# Minibinder variants against a DUF2383 domain-containing protein

A lone glutamate sits among the aromatic rings and methionines of a helical site on this target, a DUF2383 domain-containing protein from Eubacteriales. The binder is a helical miniprotein of 63 residues. All structures and binding outcomes here are computed, with no affinity measurements behind them.

Target sequence, possibly one domain of the protein: MDEQTRLLLEECSSGCKMAVNSLEQTSEFIKDSELLKLIENYTEKHRQLEAEAVTLLNDSGNEDKEPGAMASTFAWFTTEMKLTFDSSNSQIAKLLIDGCNMGIKTLGEKANELKEADKKALDLTRKIIQAEDELMKKLREYL

Starting binder: MTERQRRRLLRMLDRFRAGLIAEYGDDPEVIEDFERIAGMLDDIPPEELAERIVEFLRRLAAR

Predicted starting complex, target first:
């Protein structure tokens, strides 16, 4: 596995793990059953995309990448504080849309930087960006 | 702050404390700093408590 492919897949793995963590964290605050179902569907979708990245890395003798521990703690605490004082559907949608935009931006920048990565890695990156874009569009009705 | 919000905040502080102990072990400066901030729970507005914990995290990350 070349370096650009490995770096892109590591970013995919790390990003999907962060997304799953965020979706699981917010799901604990959701009372609207339709919104909860939406979030559960996309949590599972991100788990599947994470598994694709992990499989590609492991098949080449590489390990997947975890998000940074302090960055994860910072994100978790700030989100938890916001939701503790306002857990409306609108607040949940705002927080998750922000996360989707950050994920799209980060992966988009990496895909542009790592253009020589294998087609499978670039295709997986596009799938993740598409999932984030789809989730964000569905969250708009909750704003 | 409501009683439900207070209980959740206490659980958040407990989880955060456990993470600090796992990461930094018996570093008394880290734990005592955190406990000083957590001890303000009933003395300052919750948004101010949040700001102090965020600032604490930033100082910790800079080490």
């Amino acid at each position: 596995m070349d370096e650009q492919t490995r770096l892109l897949l590591e970013e995919c793995s790390s990003g999907c793990k962060m997304a799953v963590n965020s979706l699981e964290q917010t799901s604990e605050f959701i009372k609207d059953s339709e919104l909860l179902k939406l979030i559960e569907n996309y949590t599972e979708k991100h788990r599947q995309l994470e598994a694709e990245a992990v499989t590609l890395l492991n098949d080449s003798g590489n390990e997947d990448k975890e998000p940074g521990a302090m960055a994860s703690t910072f994100a978790w605490f700030t989100t938890e504080m916001k939701l503790t004082f306002d857990s409306s559907n609108s607040q949940i949608a705002k927080l998750l849309i922000d996360g989707c935009n950050m994920g799209i931006k980060t992966l988009g920048e990496k895909a542009n930087e790592l253009k020589e990565a294998d087609k499978k890695a670039l295709d997986l990156t596009r799938k993740i960006i598409q999932a984030e874009d789809e989730l964000m569009k569905k969250l708009r009705e909750y704003l | 702050m409501t009683e439900r919000q207070r209980r959740r905040l206490l659980r958040m502080l407990d989880r955060f404390r456990a993470g600090l102990i796992a990461e930094y072990g018996d570093d008394p400066e880290v734990i005592e700093d955190f406990e000083r901030i957590a001890g303000m729970l009933d003395d300052i507005p919750p948004e101010e408590l949040a700001e102090r914990i965020v600032e604490f995290l930033r100082r910790l990350a800079a080490r």

The glutamate, target E80, forms a salt bridge with binder R8. The binder's first helix runs along the target from F85 to T73, while its third helix meets target F85, M81, F77 and F74. Each candidate is made from the current lead, initially the starting binder, and compared with it. Mutations always refer to the binder.

## The third helix against target F74 and F77

The first candidate combines Y24F in the first helix with I53R in the third, and predicted binding is weaker. In the current lead, Y24 only grazes target M70, while I53 rests against target F77. The candidate cannot be placed reliably on the target. A charge in that hydrophobic contact is a plausible cause, but the two mutations are not separated.

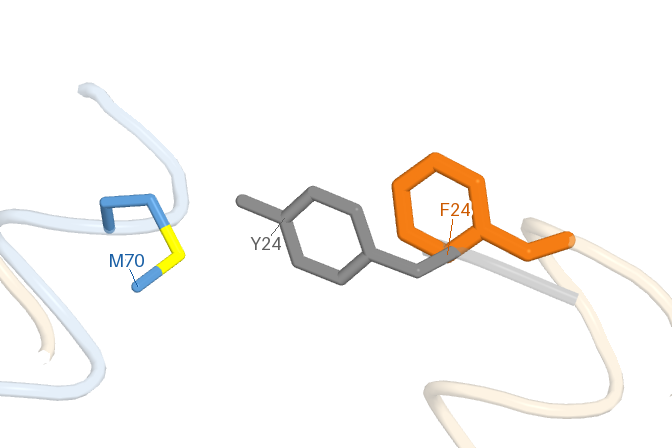
Y24F near target M70, overlaid on the earlier design's pose, with the old side chain gray, the new one orange and the target blue. Each close-up shows one of several predicted models, with close polar atoms joined by dashes; a bond that most other predictions lack is treated as absent in the text.

V54L, one position along the third helix, is predicted to be neutral. Valine and leucine both contact target F74, so the extra carbon appears to be tolerated without adding anything useful. V54 stays.

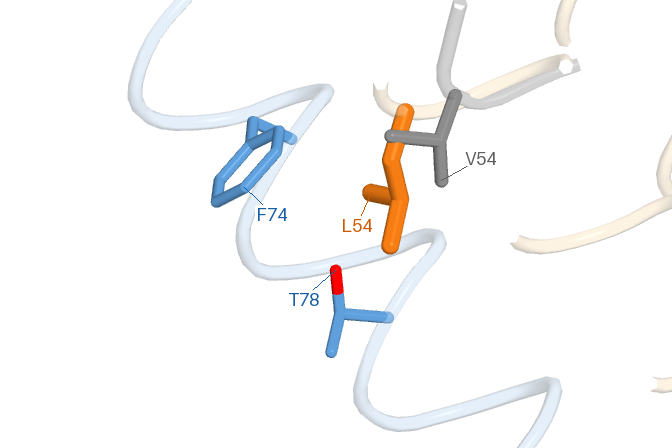
V54L beside target F74 and T78.

## The first helix near target E80 and M81

L9V is predicted to strengthen binding and gives the new current lead. Leucine at this first-helix position touches target M81, whereas valine touches both M81 and F85. The shorter, branched side chain may let the helix settle closer to these hydrophobic residues.

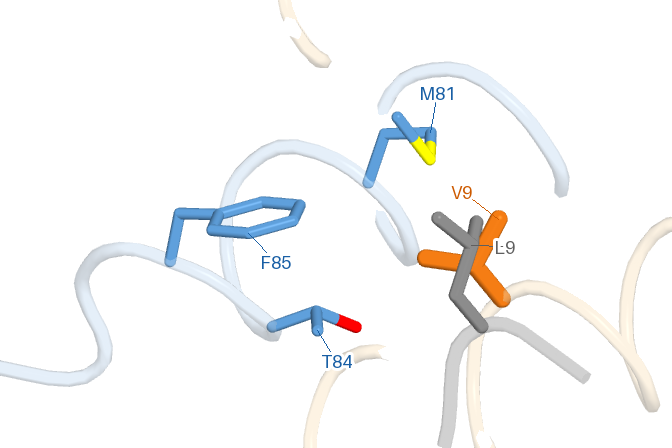
L9V with target M81, T84 and F85.

Next door, R8T is expected to reduce affinity. Arginine lies against target F29 and T84 while pairing its charge with E80; the threonine variant yields no dependable model of the complex. Threonine is short and uncharged, so it probably cannot replace either the reach or the salt bridge.

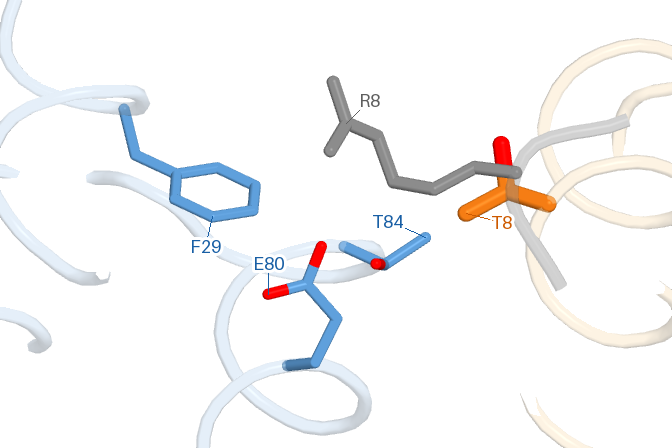
R8T with target F29, E80 and T84.

## Both ends of the site

The L57Q candidate is predicted to bind more tightly and becomes the current lead. On the third helix, leucine contacts target M70 and F74, and glutamine keeps only F74. The gains appear on the binder's first helix, where L13 meets target F77, and F16 and L20 meet target M70. This suggests a small resettling of the binder, since the new amide shows no hydrogen bond to the target.

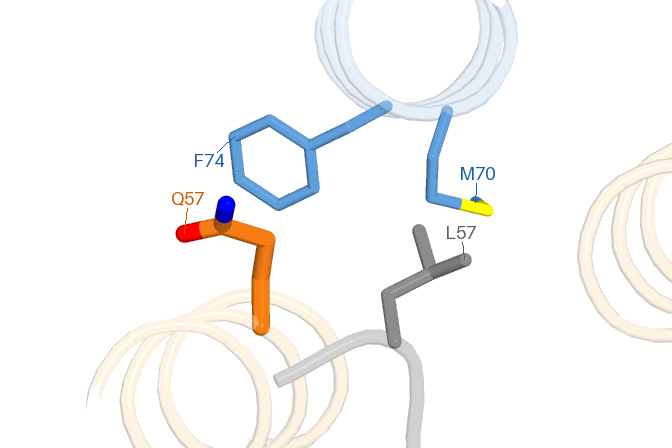
L57Q beside target M70 and F74.

Together, R8Y and Q57V are predicted to weaken binding. Tyrosine touches and hydrogen-bonds to target E80, but gives up the salt bridge and the contacts with target F29 and T84. Valine still meets target F74. Binder Q5 also loses its packing against target T84, and binder I53 against target F74. Losing arginine would fit the R8T result, though Q57V may contribute.

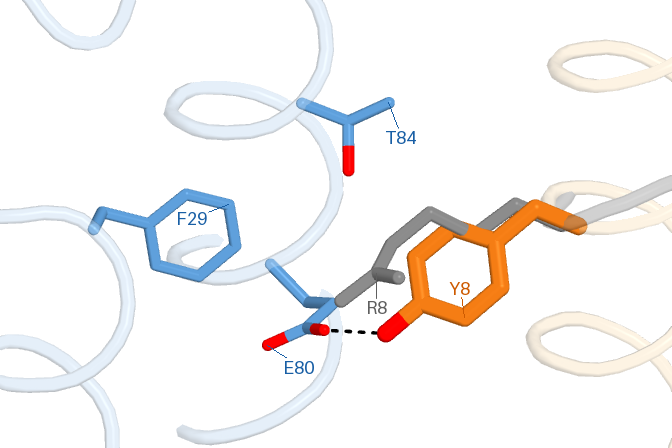
R8Y among target F29, E80 and T84.

## The aromatic middle and the M70 edge

With F16A, predicted binding is weaker. The phenylalanine on the first helix spans target M70, T73, F74 and F77, while alanine reaches only F77. Binder L20 and E23 lose target M70, and binder I53 loses target F74. Binder Q57 and R58 pick up M70 and F74 respectively, apparently too little to make up for the missing ring.

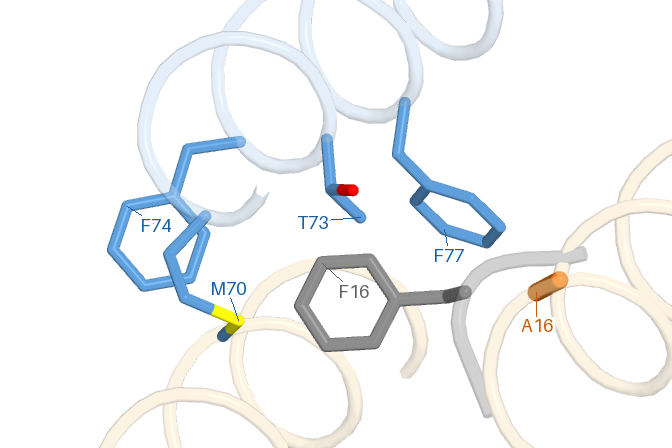
F16A facing target M70, T73, F74 and F77.

M12W is predicted to be strongly deleterious. From the middle of the first helix, methionine fits among target W76, F77, E80 and M81. No reliable bound arrangement emerges with tryptophan, whose rigid double ring is probably too bulky for a space occupied by a flexible, unbranched chain.

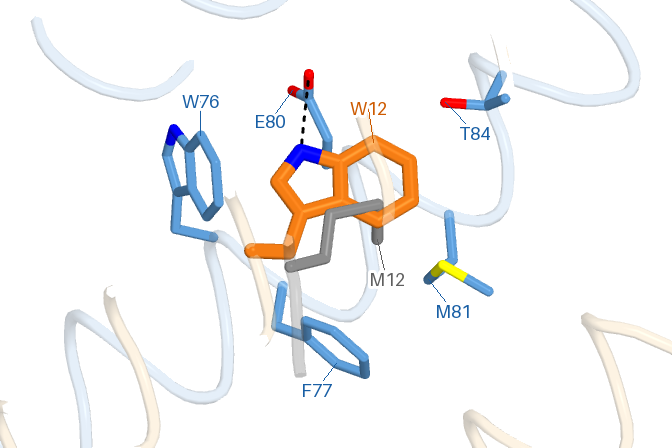
M12W amid target W76, F77, E80, M81 and T84.

E23L, near the end of the first helix, leaves predicted binding about the same. Glutamate touches target M70, whereas leucine meets target A69, T73 and F74. Binder R15 gains a salt bridge to target E80, L20 moves from target M70 to F74, and Y24 meets M70, but F16 loses target M70 and T73. Gains and losses seem to cancel, and E23 stays.

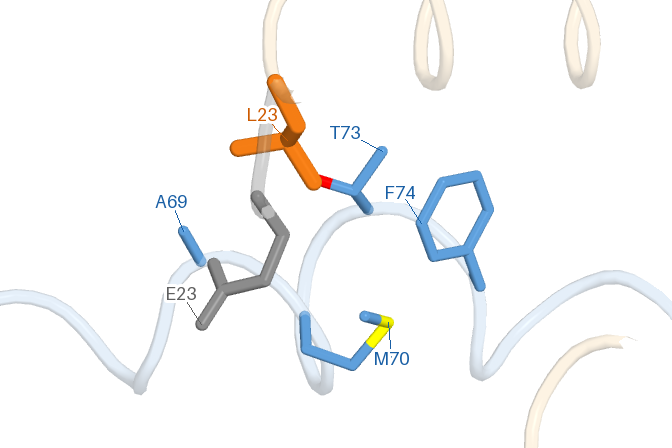
E23L with target A69, M70, T73 and F74.

M12R is expected to reduce affinity sharply. Methionine's contacts with target W76, F77, E80 and M81 give way to a complex too uncertain to interpret. Although E80 is close, a large charged group is probably costly to bury among its hydrophobic neighbors.

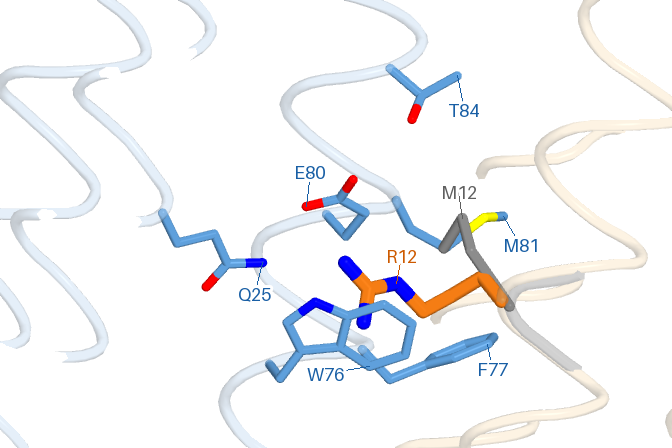
M12R overlaid on the earlier design's pose, with target Q25, W76, F77, E80, M81 and T84.

F16L is predicted to be beneficial and is carried forward. Leucine keeps target F74 and F77 while releasing M70 and T73. On the binder's third helix, F56 and L60 now reach target F74, and V54 loses it. Taken with F16A, this suggests that position 16 needs hydrophobic bulk, but that leucine leaves its neighbors more room than a ring does.

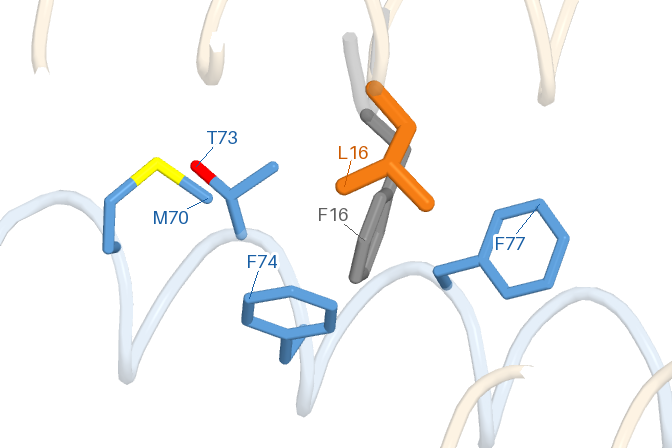
F16L facing target M70, T73, F74 and F77.

Predicted affinity is essentially unchanged by I53V. Both side chains reach target F74 and F77 from the third helix, so isoleucine's extra carbon seems dispensable. The current lead keeps I53.

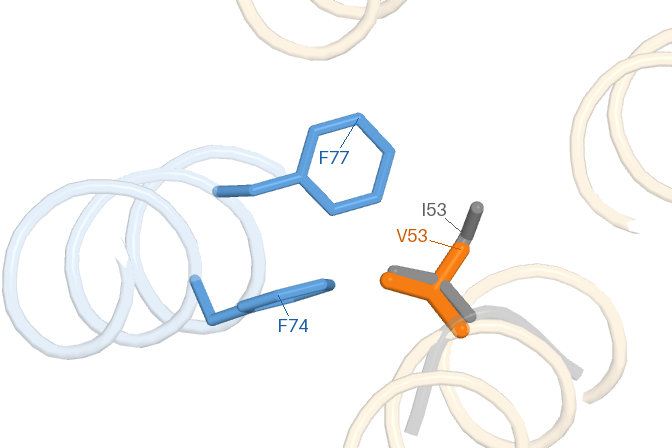
I53V against target F74 and F77.

## Around target T84 and F85

The M12K candidate is predicted to bind far more weakly. Lysine retains target W76, F77 and E80 and adds a salt bridge to E80, but loses M81. Binder R8 meanwhile loses target F29 and T84. A second positive charge here may displace the arginine, so a new salt bridge need not be a net gain.

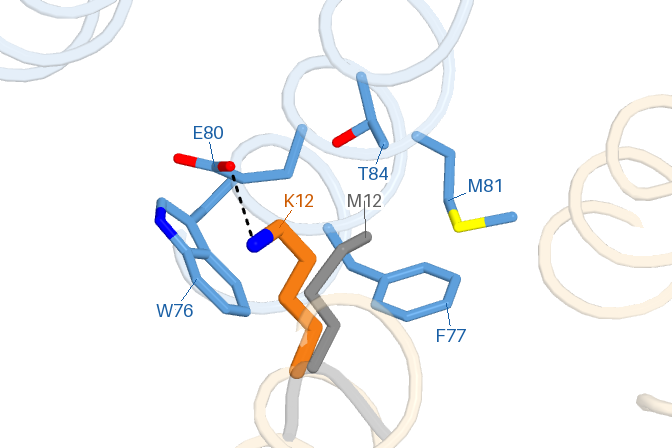
M12K amid target W76, F77, E80, M81 and T84.

M1Y, in the binder's N-terminal loop, is predicted to be deleterious. Either residue contacts target F85, but with tyrosine, binder Q5 loses its hydrogen bond to the backbone of target T84. The ring may nudge the start of the helix out of position.

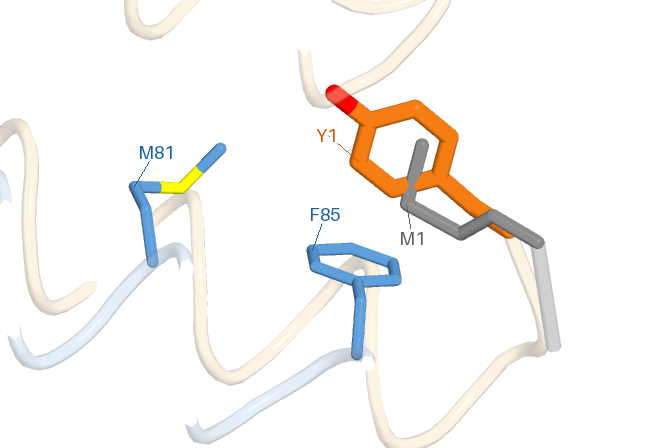
M1Y near target M81 and F85.

The pairing of M12Q and A50L is expected to enhance affinity, and both enter the current lead. Glutamine keeps target W76, F77 and E80, trading the M81 contact for a hydrogen bond to target T84. On the third helix, alanine touches only target M81, while leucine extends across F77, T78, M81 and K82. An uncharged polar partner and fuller packing could each help; neither mutation is tested alone.

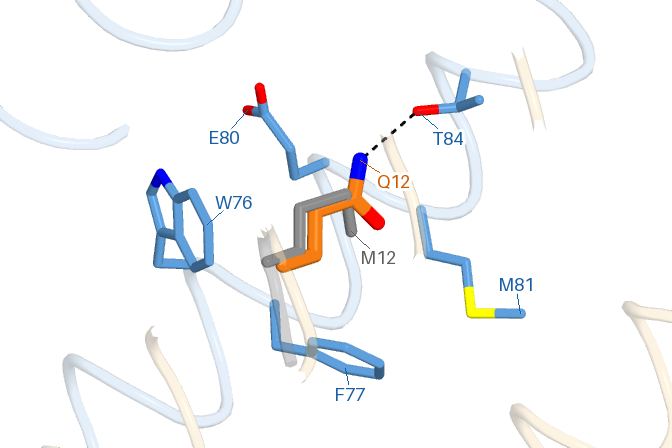
M12Q with target W76, F77, E80, M81 and T84.

Q5Y makes predicted binding much weaker. Early in the first helix, glutamine lies against target T84 and F85 and hydrogen-bonds to the T84 backbone. Tyrosine keeps only the packing against T84. Binder M1 and V9 also lose target F85, and R8 loses target F29, suggesting that the glutamine helps seat this whole end.

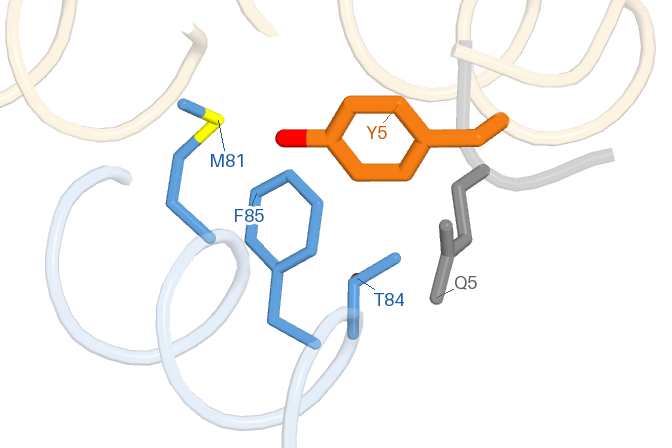
Q5Y beside target M81, T84 and F85.

## The two ends of the third helix

A candidate with Y24Q and L60G is predicted to bind much more weakly. Position 24, on the first helix, stays at the fringe of target M70, while glycine removes leucine's contact with target F74. Binder L16 gains target T73, and binder L49 loses target M81. Lost packing and glycine's low helix propensity make L60G the likelier cause, although its effect is not isolated.

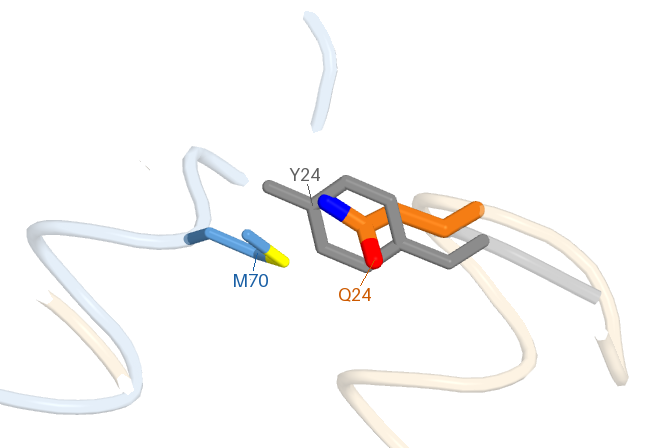
Y24Q near target M70.

P46L is predicted to weaken binding greatly. Both residues touch target F85 from the start of the third helix, but binder L49 loses target M81 and L50 loses target T78. Binder Q12 gains target M81 while losing its hydrogen bond to target T84, which bonds to binder R8 instead. Proline's constrained backbone may set a helix position that leucine does not preserve.

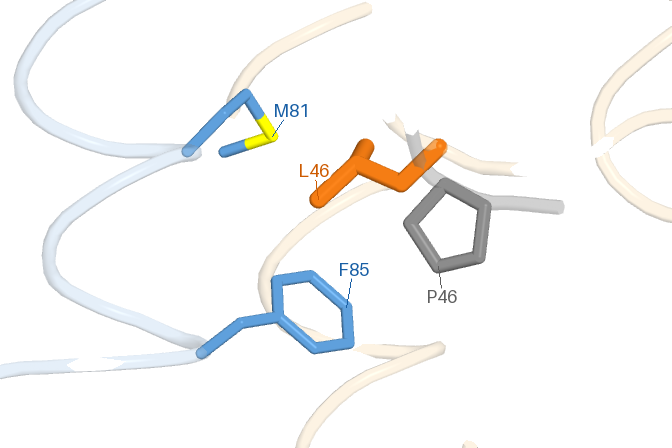
P46L beside target M81 and F85.

## The whole interface

The best design overall carries L9V, M12Q, F16L, A50L and L57Q. Its predicted binding is far stronger than that of the starting binder, and its interface is modelled with confidence.

Final binder: MTERQRRRVLRQLDRLRAGLIAEYGDDPEVIEDFERIAGMLDDIPPEELLERIVEFQRRLAAR

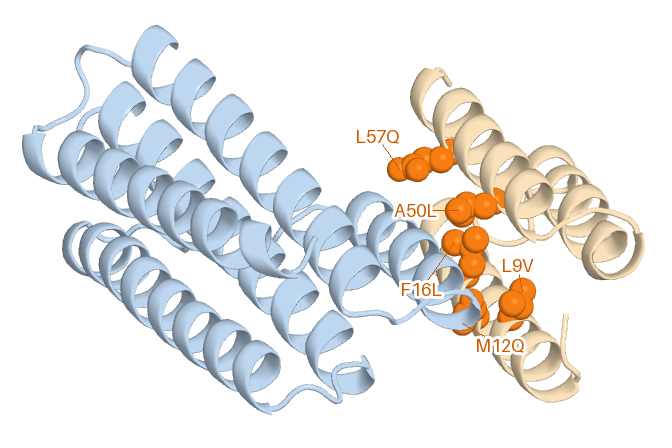
The final complex, with the target pale blue, the binder pale orange and the side chains that differ from the start as orange spheres.

The predictions favor medium-sized hydrophobic side chains over target F74, F77, M81 and F85. On the binder, that means valine at 9, leucine at 16 and isoleucine or valine at 53. Leucines at 50 and 60 also appear useful, on evidence from paired mutations only. More hydrophobicity is not always preferred: glutamine outranks leucine at 57, and leucine adds nothing evident at 23 or 54.

Around target E80 and T84, the predictions favor binder R8 for its salt bridge and reach, and Q5 for its hydrogen bond to the target backbone. Binder position 12 suits a flexible, uncharged residue, either methionine or, alongside L50, glutamine. Binder M1 and P46 are best retained beside target F85. The changes to avoid are positive charge or a bulky ring at 12, tyrosine at 1 or 5, and truncation at 8 or 16, and probably also charge at 53 and glycine at 60.